# Designing a minibinder against a cupin surface

This site poses a problem of mixed chemistry: acidic and basic side chains lie among exposed aromatic rings, much of it on loops, and a helical partner has to satisfy the charges while covering the rings. The target is a cupin type-1 domain-containing protein from Pseudomonadota, possibly just one domain of it, and the binder has 75 residues. All structures and binding outcomes here come from prediction, and none has been measured.

Target sequence: MYNDSKHGFDVAQTEYEAFMLEPHDWVPNNRKLPVVIYRRALMPASGDLAAAFEILFERNAWPPQWRDGIFDYHHFHATAHEILGVTDGSAQVIVGGPGGRVVTLCAGDALLLPAGTGHCLQSFARHFQVVAGYPEGQQWDIRREALTPDELASMEALPFPSLDPIDGKHGPLVEHWLHAA

Starting binder: MTKEEKLAELRAEAEVLSQRLRYLRRQFMPAYIRKVPNRKNGAKAEKAEIAELQKQFKEAYLKYRAVRAKIVALQ

Co-folded model of the target and the binder:
């Protein structure tokens, strides 16, 4: 019924990979919600990717906050879920804490990180940029140490929108996060 | 003022706020790095510095959201 073509870019069926992470030392990860990698969520040749991701995230209730790189030290966010859209360049990112899974991201890809998920920039080409969005009303922190039991409980109770940040009402968040709630 | 002139003005304001958000986010790492093991009141001072950064980021972000909302409404 509703046609997304009014956004001015081609809406293709989004390929994705979803995987669970176990707690790793001081990095809690998220034992209830998987990480999701979207491949070619937006097509790089279609123009200003940063603006396009910002419009998309805003529409799907993951309002964008900033454009920058991923920090090159291991950290996680205990107070917000995070969507990263790759707007320029490419990088290898360690997901899950030290010794974790290395994920290659290219312009047009996106990465959905549930709260608690360790991440660290490992390497990048000459330049690398993402747009970051967070659920409405959530504010990120930067954690580099184990959570207290109360902090962990609060993190695991953190709500999220019913809309996938990339695919809206039909995306992998609906399939894999809503089931876990 | 024309619609196009107003949009250009709003987009310029959004760009300034975007650069400020990038700058403020980058300050969080230096704040954590400045921890000095032997500083008698360092943990309390660092917590206050991080809280100030969080406040400034949130203030800039709310302004950014308001400007973006005006752009969307006018387009």
């Amino acid at each position: 019924m509703y046609n997304d073509s009014k956004h001015g870019f081609d809406v293709a069926q989004t390929e994705y990979e979803a995987f669970m992470l176990e707690p790793h030392d001081w990095v809690p990860n998220n034992r209830k919600l998987p990480v999701v990698i979207y491949r070619r969520a937006l097509m790089p040749a279609s123009g200003d990717l940063a603006a396009a991701f910002e419009i998309l995230f805003e529409r799907n209730a993951w309002p964008p906050q900033w454009r920058d790189g991923i920090f090159d030290y291991h950290h996680f966010h205990a107070t917000a879920h995070e969507i990263l859209g790759v707007t320029d360049g490419s990088a290898q990112v360690i997901v899950g804490g030290p010794g974790g899974r290395v994920v290659t991201l290219c312009a047009g890809d996106a990465l959905l990180l549930p709260a608690g998920t360790g991440h660290c920039l490992q390497s990048f080409a000459r330049h690398f940029q993402v747009v970051a969005g967070y659920p409405e009303g959530q504010q990120w922190d930067i954690r580099r140490e184990a959570l207290t039991p109360d902090e962990l409980a609060s993190m695991e109770a953190l709500p999220f929108p019913s809309l996938d940040p990339i695919d809206g009402k039909h995306g992998p968040l609906v399939e894999h996060w809503l089931h876990a709630a | 003022m024309t619609k196009e002139e107003k949009l250009a003005e709003l987009r310029a304001e959004a760009e300034v706020l975007s650069q400020r958000l990038r700058y403020l986010r980058r300050q969080f790492m230096p704040a954590y790095i400045r921890k000095v093991p032997n500083r008698k009141n360092g943990a309390k001072a660092e917590k206050a510095e991080i809280a100030e950064l969080q406040k400034q980021f949130k203030e800039a972000y709310l302004k950014y959201r308001a400007v973006r909302a005006k752009i969307v409404a006018l387009q």

In the starting model, binder helix 1 lays R22, R25 and R26 around target D68, while its F28, M29 and Y32 meet target W140, Y73 and I142. Helix 2 sets F57 and Y61 against target W140 and Q65, and pairs R65 and R68 with target glutamates. Substitutions always refer to the binder. Each trial is built on and compared with the reference, the best design so far.

1. The predicted effect of R25→E/Y32→L/R68→H on binding, judged against the reference, is a large reduction. No reliable complex emerges, so only the old contacts can guide us. Binder R25 lies against target W66, F71 and W140, forms a salt bridge with D68 and hydrogen-bonds to the G69 backbone. Glutamate would put like charges together there. Binder Y32's hydrogen bond to the target I142 backbone and R68's salt bridges to target E54 and E58 are also at stake.

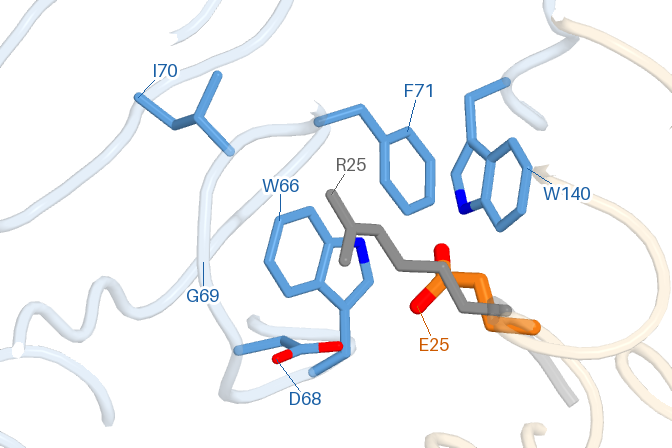
R25→E overlaid on the earlier pose near target W66, D68, F71 and W140, with the old side chain gray, the new one orange and target residues blue. In every panel, a dashed line is a polar contact in that particular model; the text follows the consensus of the predictions, so the two can differ.

2. The R25→M/R26→G/Y61→F variant is predicted to engage the target far less strongly than the reference. Again the model cannot place the binder with confidence. Both helix 1 salt bridges to target D68 are removed, which seems a likelier cause than losing the hydroxyl of binder Y61 beside target Q65.

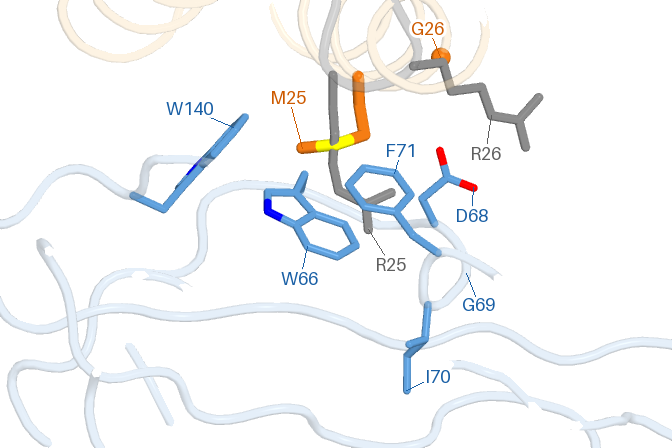
R25→M/R26→G with target W66, D68, G69, F71 and W140.

3. For A14→F/S18→N/R22→M, computed affinity improves on the reference, and this variant replaces it. Binder positions 14 and 18 previously made no persistent contact. Now F14 rests on target R67, and N18 touches that residue and hydrogen-bonds to its backbone, a job R22 used to do. M22 keeps the contact with target D68. Helix 1 plausibly gains by covering more of this strand, though the credit cannot be divided.

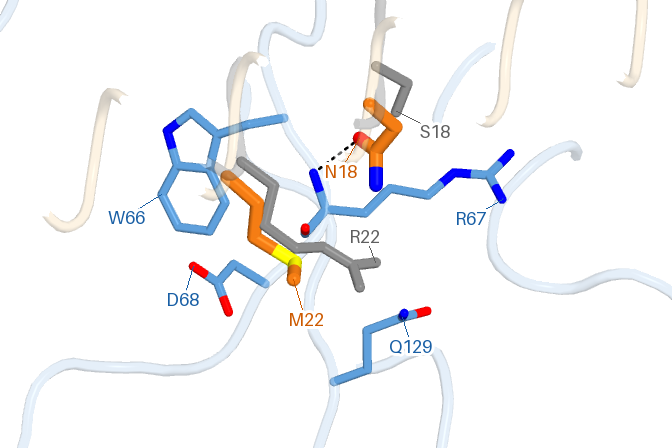
R22→M/S18→N with target W66, R67 and D68.

4. F28→Q/I33→M/Y64→F leaves the modelled hold on the target tighter, and becomes the reference. Binder Q28 stays against target W140, and the longer M33 reaches target R144 as well as Y73. On helix 2, F64 gives up a hydrogen bond to target E54 but still meets Q65. Elsewhere, binder Q54 gains hydrogen bonds to target Q139 and the W140 backbone, and F57 reaches target W66, so better overall seating may be responsible.

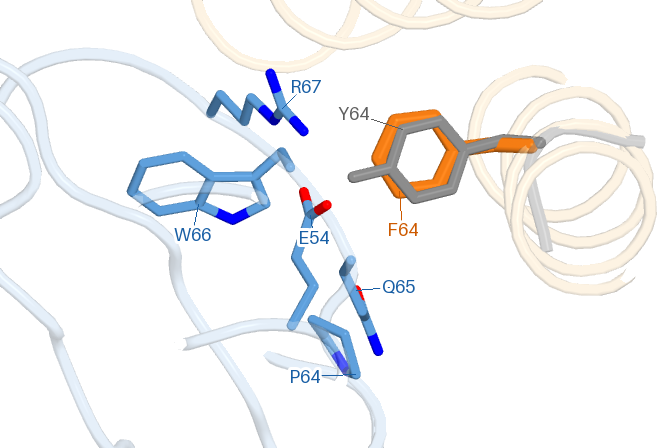
Y64→F with target E54, P64, Q65 and W66.

5. N18→Q/M29→F/R65→M is expected to make the binder much less potent than the reference. Binder R65 bridged target E58 and E136 and lay against P63, whereas uncharged methionine finds no lasting partner. Q18 loses the bond to the target R67 backbone, and F14 leaves R67 too. Binder F29 adds target R144 to its Y73 contact, apparently too little to offset these losses.

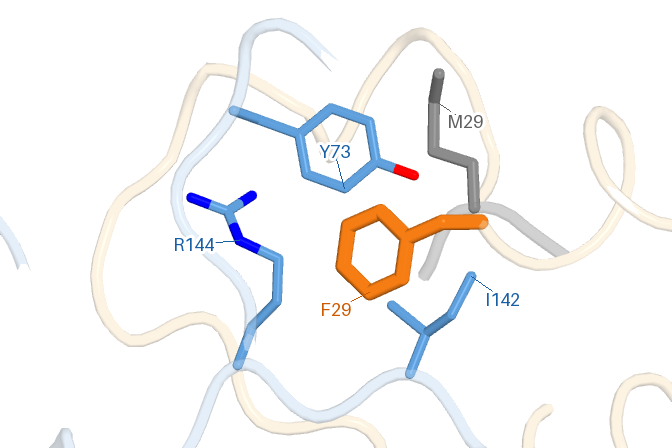
M29→F with target Y73, I142 and R144.

6. After F14→Q/Y32→I/R65→E, the binder is predicted to bind far more loosely. Its pose shifts, and none of the new side chains keeps a steady contact. Binder F14 had covered target R67, and Y32 was hydrogen-bonded to target R144 in the reference. Glutamate at 65 would face target E58 and E136, so repulsion may contribute to the move.

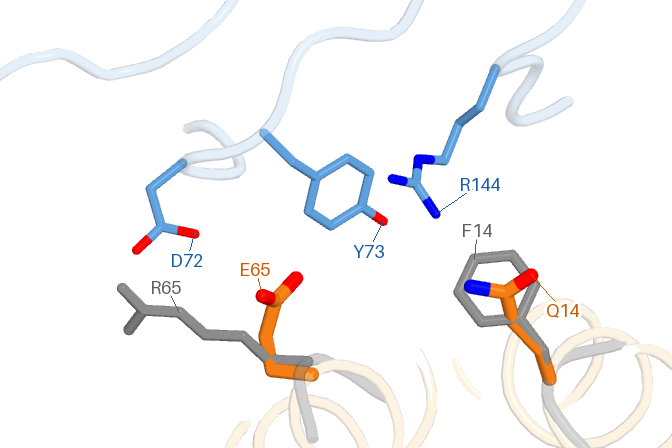
R65→E/F14→Q with the old binder overlaid on the new pose, and target D72, Y73 and R144 drawn.

7. The computed effect of L21→T/R25→V/P30→I is a large drop in binding. Binder V25 still touches target W66, F71 and W140, but cannot bond to D68 or the G69 backbone, which suggests that nonpolar contact alone is insufficient here. T21 is as marginal as the leucine was, and I30 loses the proline's contacts with target Y73 and R144. Binder N18 and M22 also let go of target R67 and D68.

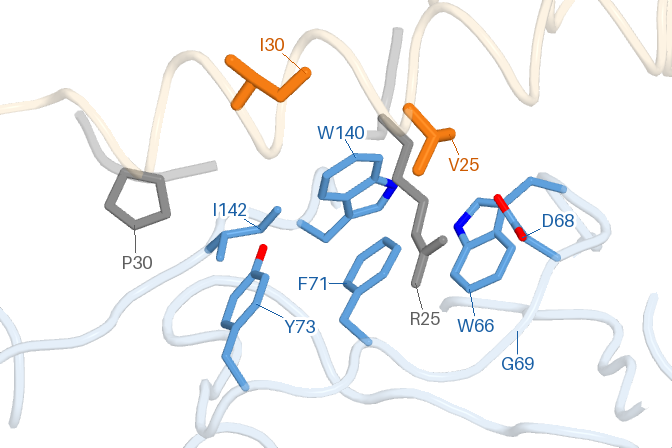
R25→V/P30→I with target W66, D68, F71, Y73 and W140.

8. The R25→N/R26→K/Q28→L variant engages the target much less strongly in the prediction. It has no dependable pose to inspect. Asparagine is short and neutral, and probably cannot span the target's rings and D68 as binder R25 does. The changes at 26, facing target D68, and at 28, facing W140, may add to the cost.

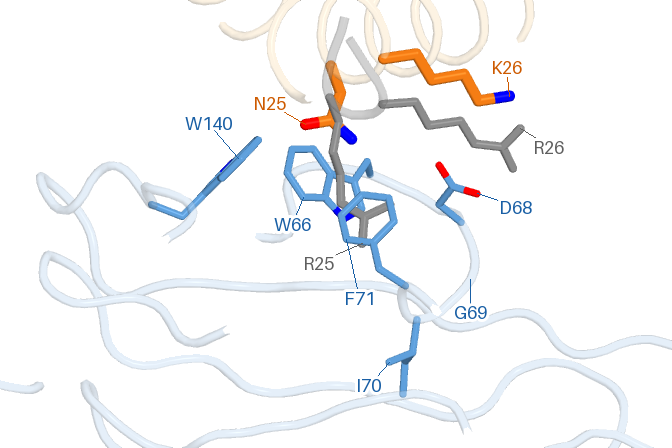
R25→N/R26→K with target W66, D68, G69, F71 and W140.

9. With F14→V/L21→F/F64→Y, predicted affinity declines from the reference. Binder F21 makes fuller contact with target Q65 and W66, and Y64 adds target P64. However, the small V14 no longer holds target R67, binder R25 loses its bond to the G69 backbone, and F57 leaves W66. Extra bulk may be unsettling its neighbours.

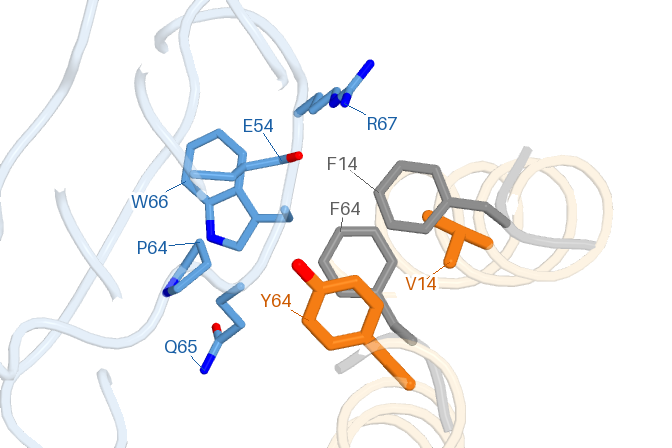
F64→Y/F14→V with target E54, P64, Q65, W66 and R67.

10. F14→Y/R26→K/F57→Y leaves the predicted hold about as it was, so the reference stays. Binder Y14 keeps target R67 and hydrogen-bonds to E54. Y57 bonds to target Q65 and W140 but leaves W66, while K26 trades the salt bridge with target D68 for contact with F71. Gains and losses may cancel, and evidently that salt bridge can be spared in this setting.

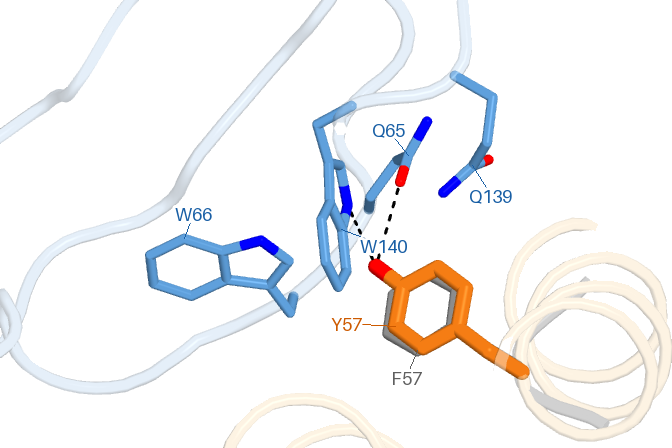
F57→Y with target Q65, W66, Q139 and W140.

11. N18→D/L21→F/R65→M is modelled as making the binder far less potent. The complex is too uncertain to read. As in trial 5, binder R65 can no longer pair with target E58 and E136, and N18, which bonded to the target R67 backbone, is replaced. F21 was compatible with a pose in trial 9, so suspicion falls mainly on the other two.

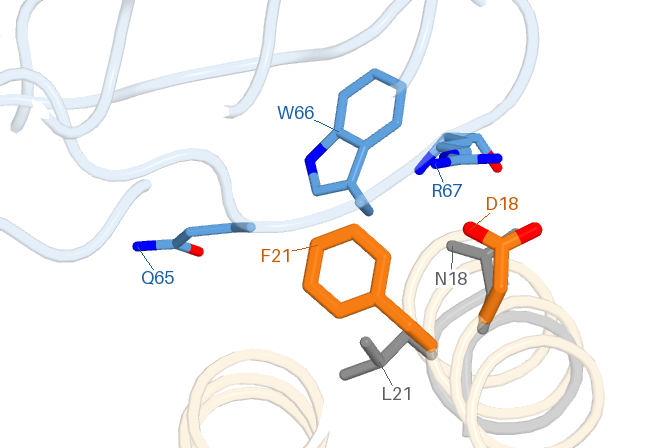
N18→D/L21→F overlaid on the earlier pose, with target Q65, W66 and R67.

12. After R25→K/M33→Q/R68→Y, the binder is expected to bind much more loosely. No trustworthy pose is found. Lysine keeps the charge at 25 but lacks the flat guanidinium group, which suits aromatic neighbours and offers several hydrogen-bond donors. We cannot blame it alone, since tyrosine removes binder R68's salt bridge to target E58, and glutamine alters the contact with target Y73 and R144.

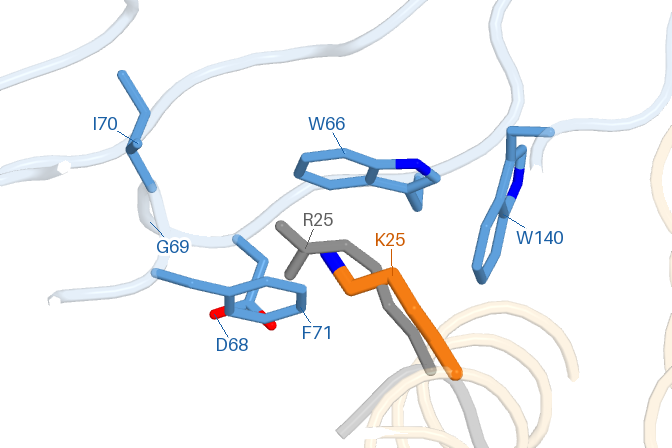
R25→K with target W66, D68, G69, F71 and W140.

13. The modelled effect of F14→P/R26→G/Q28→E is a reduction in binding. Binder P14 only grazes target R67, and G26 loses the salt bridge to D68. E28 keeps target W140 and adds I142. Proline and glycine both tend to destabilize helices, which could compound the lost contacts.

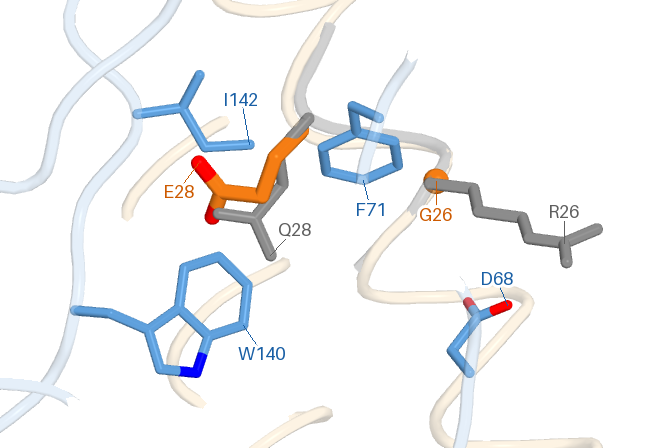
Q28→E/R26→G with target D68, F71, W140 and I142.

14. The V16→A/Y32→E/P37→A variant is predicted to engage the target more strongly, and takes over as the reference. Binder E32 lies along target I142, R143 and R144, bonding to the R144 backbone. An acid plausibly suits this basic stretch, despite target E145 nearby. Binder M29 also gains target F71, H75 and I142. Positions 16 and 37 make no steady target contact before or after, though they could act through the binder's shape.

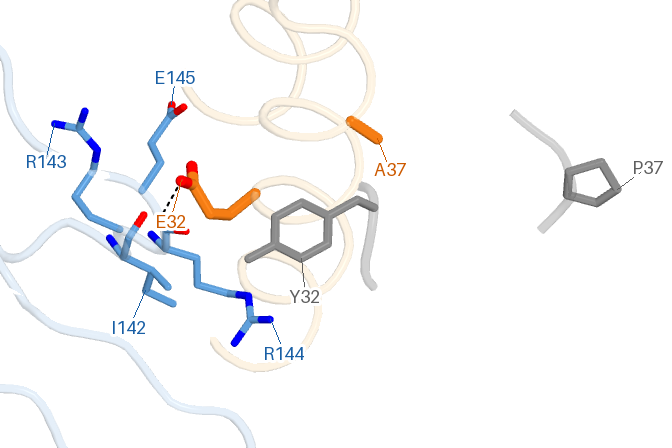
Y32→E/P37→A with the old binder overlaid on the new pose, beside target I142, R143, R144 and E145.

15. For R25→M/R26→V/F64→W, computed affinity falls far below the reference. Binder M25 keeps the target's aromatic rings, V26 touches target F71, and W64 spreads over P64, Q65 and W66. Yet both salt bridges to target D68 and the G69 backbone bond are gone. As in trial 7, nonpolar contact seems a poor exchange for them.

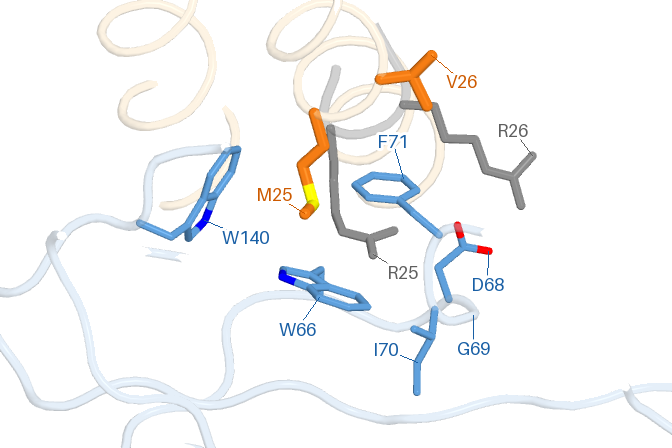
R25→M/R26→V with target W66, D68, G69, F71 and W140.

16. Q28→E/R68→Y/V72→S leaves the predicted hold much looser. The binder's placement is unresolved. E28 allowed a pose in trial 13, which points toward helix 2: tyrosine cannot replace binder R68's salt bridge to target E58, and serine removes V72's nonpolar match to target I55.

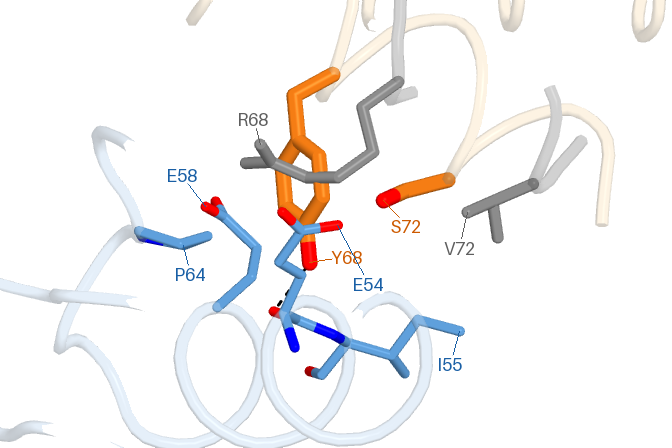
R68→Y/V72→S with target E54, I55, E58 and P64.

17. F14→L/R25→H/Q54→H is expected to make the binder less potent than the reference. Binder H25 keeps the aromatic contacts and hydrogen-bonds to target D68, perhaps explaining a milder loss than in other trials altering this position, but lacks the salt bridge and G69 bond. L14 loses target R67, and H54 forfeits the hydrogen bonds to target Q139 and the W140 backbone.

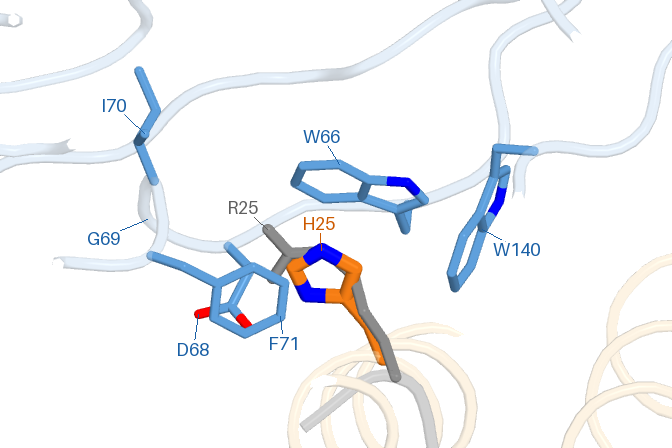
R25→H with target W66, D68, G69, F71 and W140.

The best design overall is that of trial 14, which also carries the substitutions from trials 3 and 4. Its modelled interface is confident, and its predicted binding is far better than that of the starting design.

Final binder: MTKEEKLAELRAEFEALNQRLMYLRRQQMPAEMRKVANRKNGAKAEKAEIAELQKQFKEAYLKFRAVRAKIVALQ

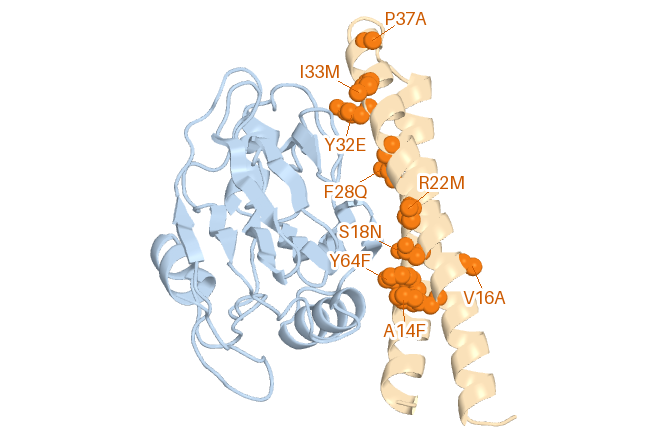
The final complex, with the target pale blue, the binder pale orange and side chains that differ from the start as orange spheres.

Substitutions always came in groups, so what this target wants is inferred from recurring patterns. The predictions favor arginine at binder position 25, where one side chain serves the target's aromatic cluster, D68 and the G69 backbone. They also favor arginines at 65 and 68, facing the acidic patch around target E58. Every variant replacing any of these fared worse, while position 26 appears more forgiving.

Around those anchors, the predictions favor an aromatic ring at binder 14 and asparagine at 18 for target R67, methionines at 29 and 33 near target Y73 and R144, and glutamate at 32 along the basic loop. On helix 2 they favor keeping glutamine at 54 for hydrogen bonds to target Q139 and W140, with rings at 57, 61 and 64 over target Q65. They argue against acids facing the target's carboxylates, nonaromatic residues at 14, and trading the anchoring salt bridges for hydrophobic bulk.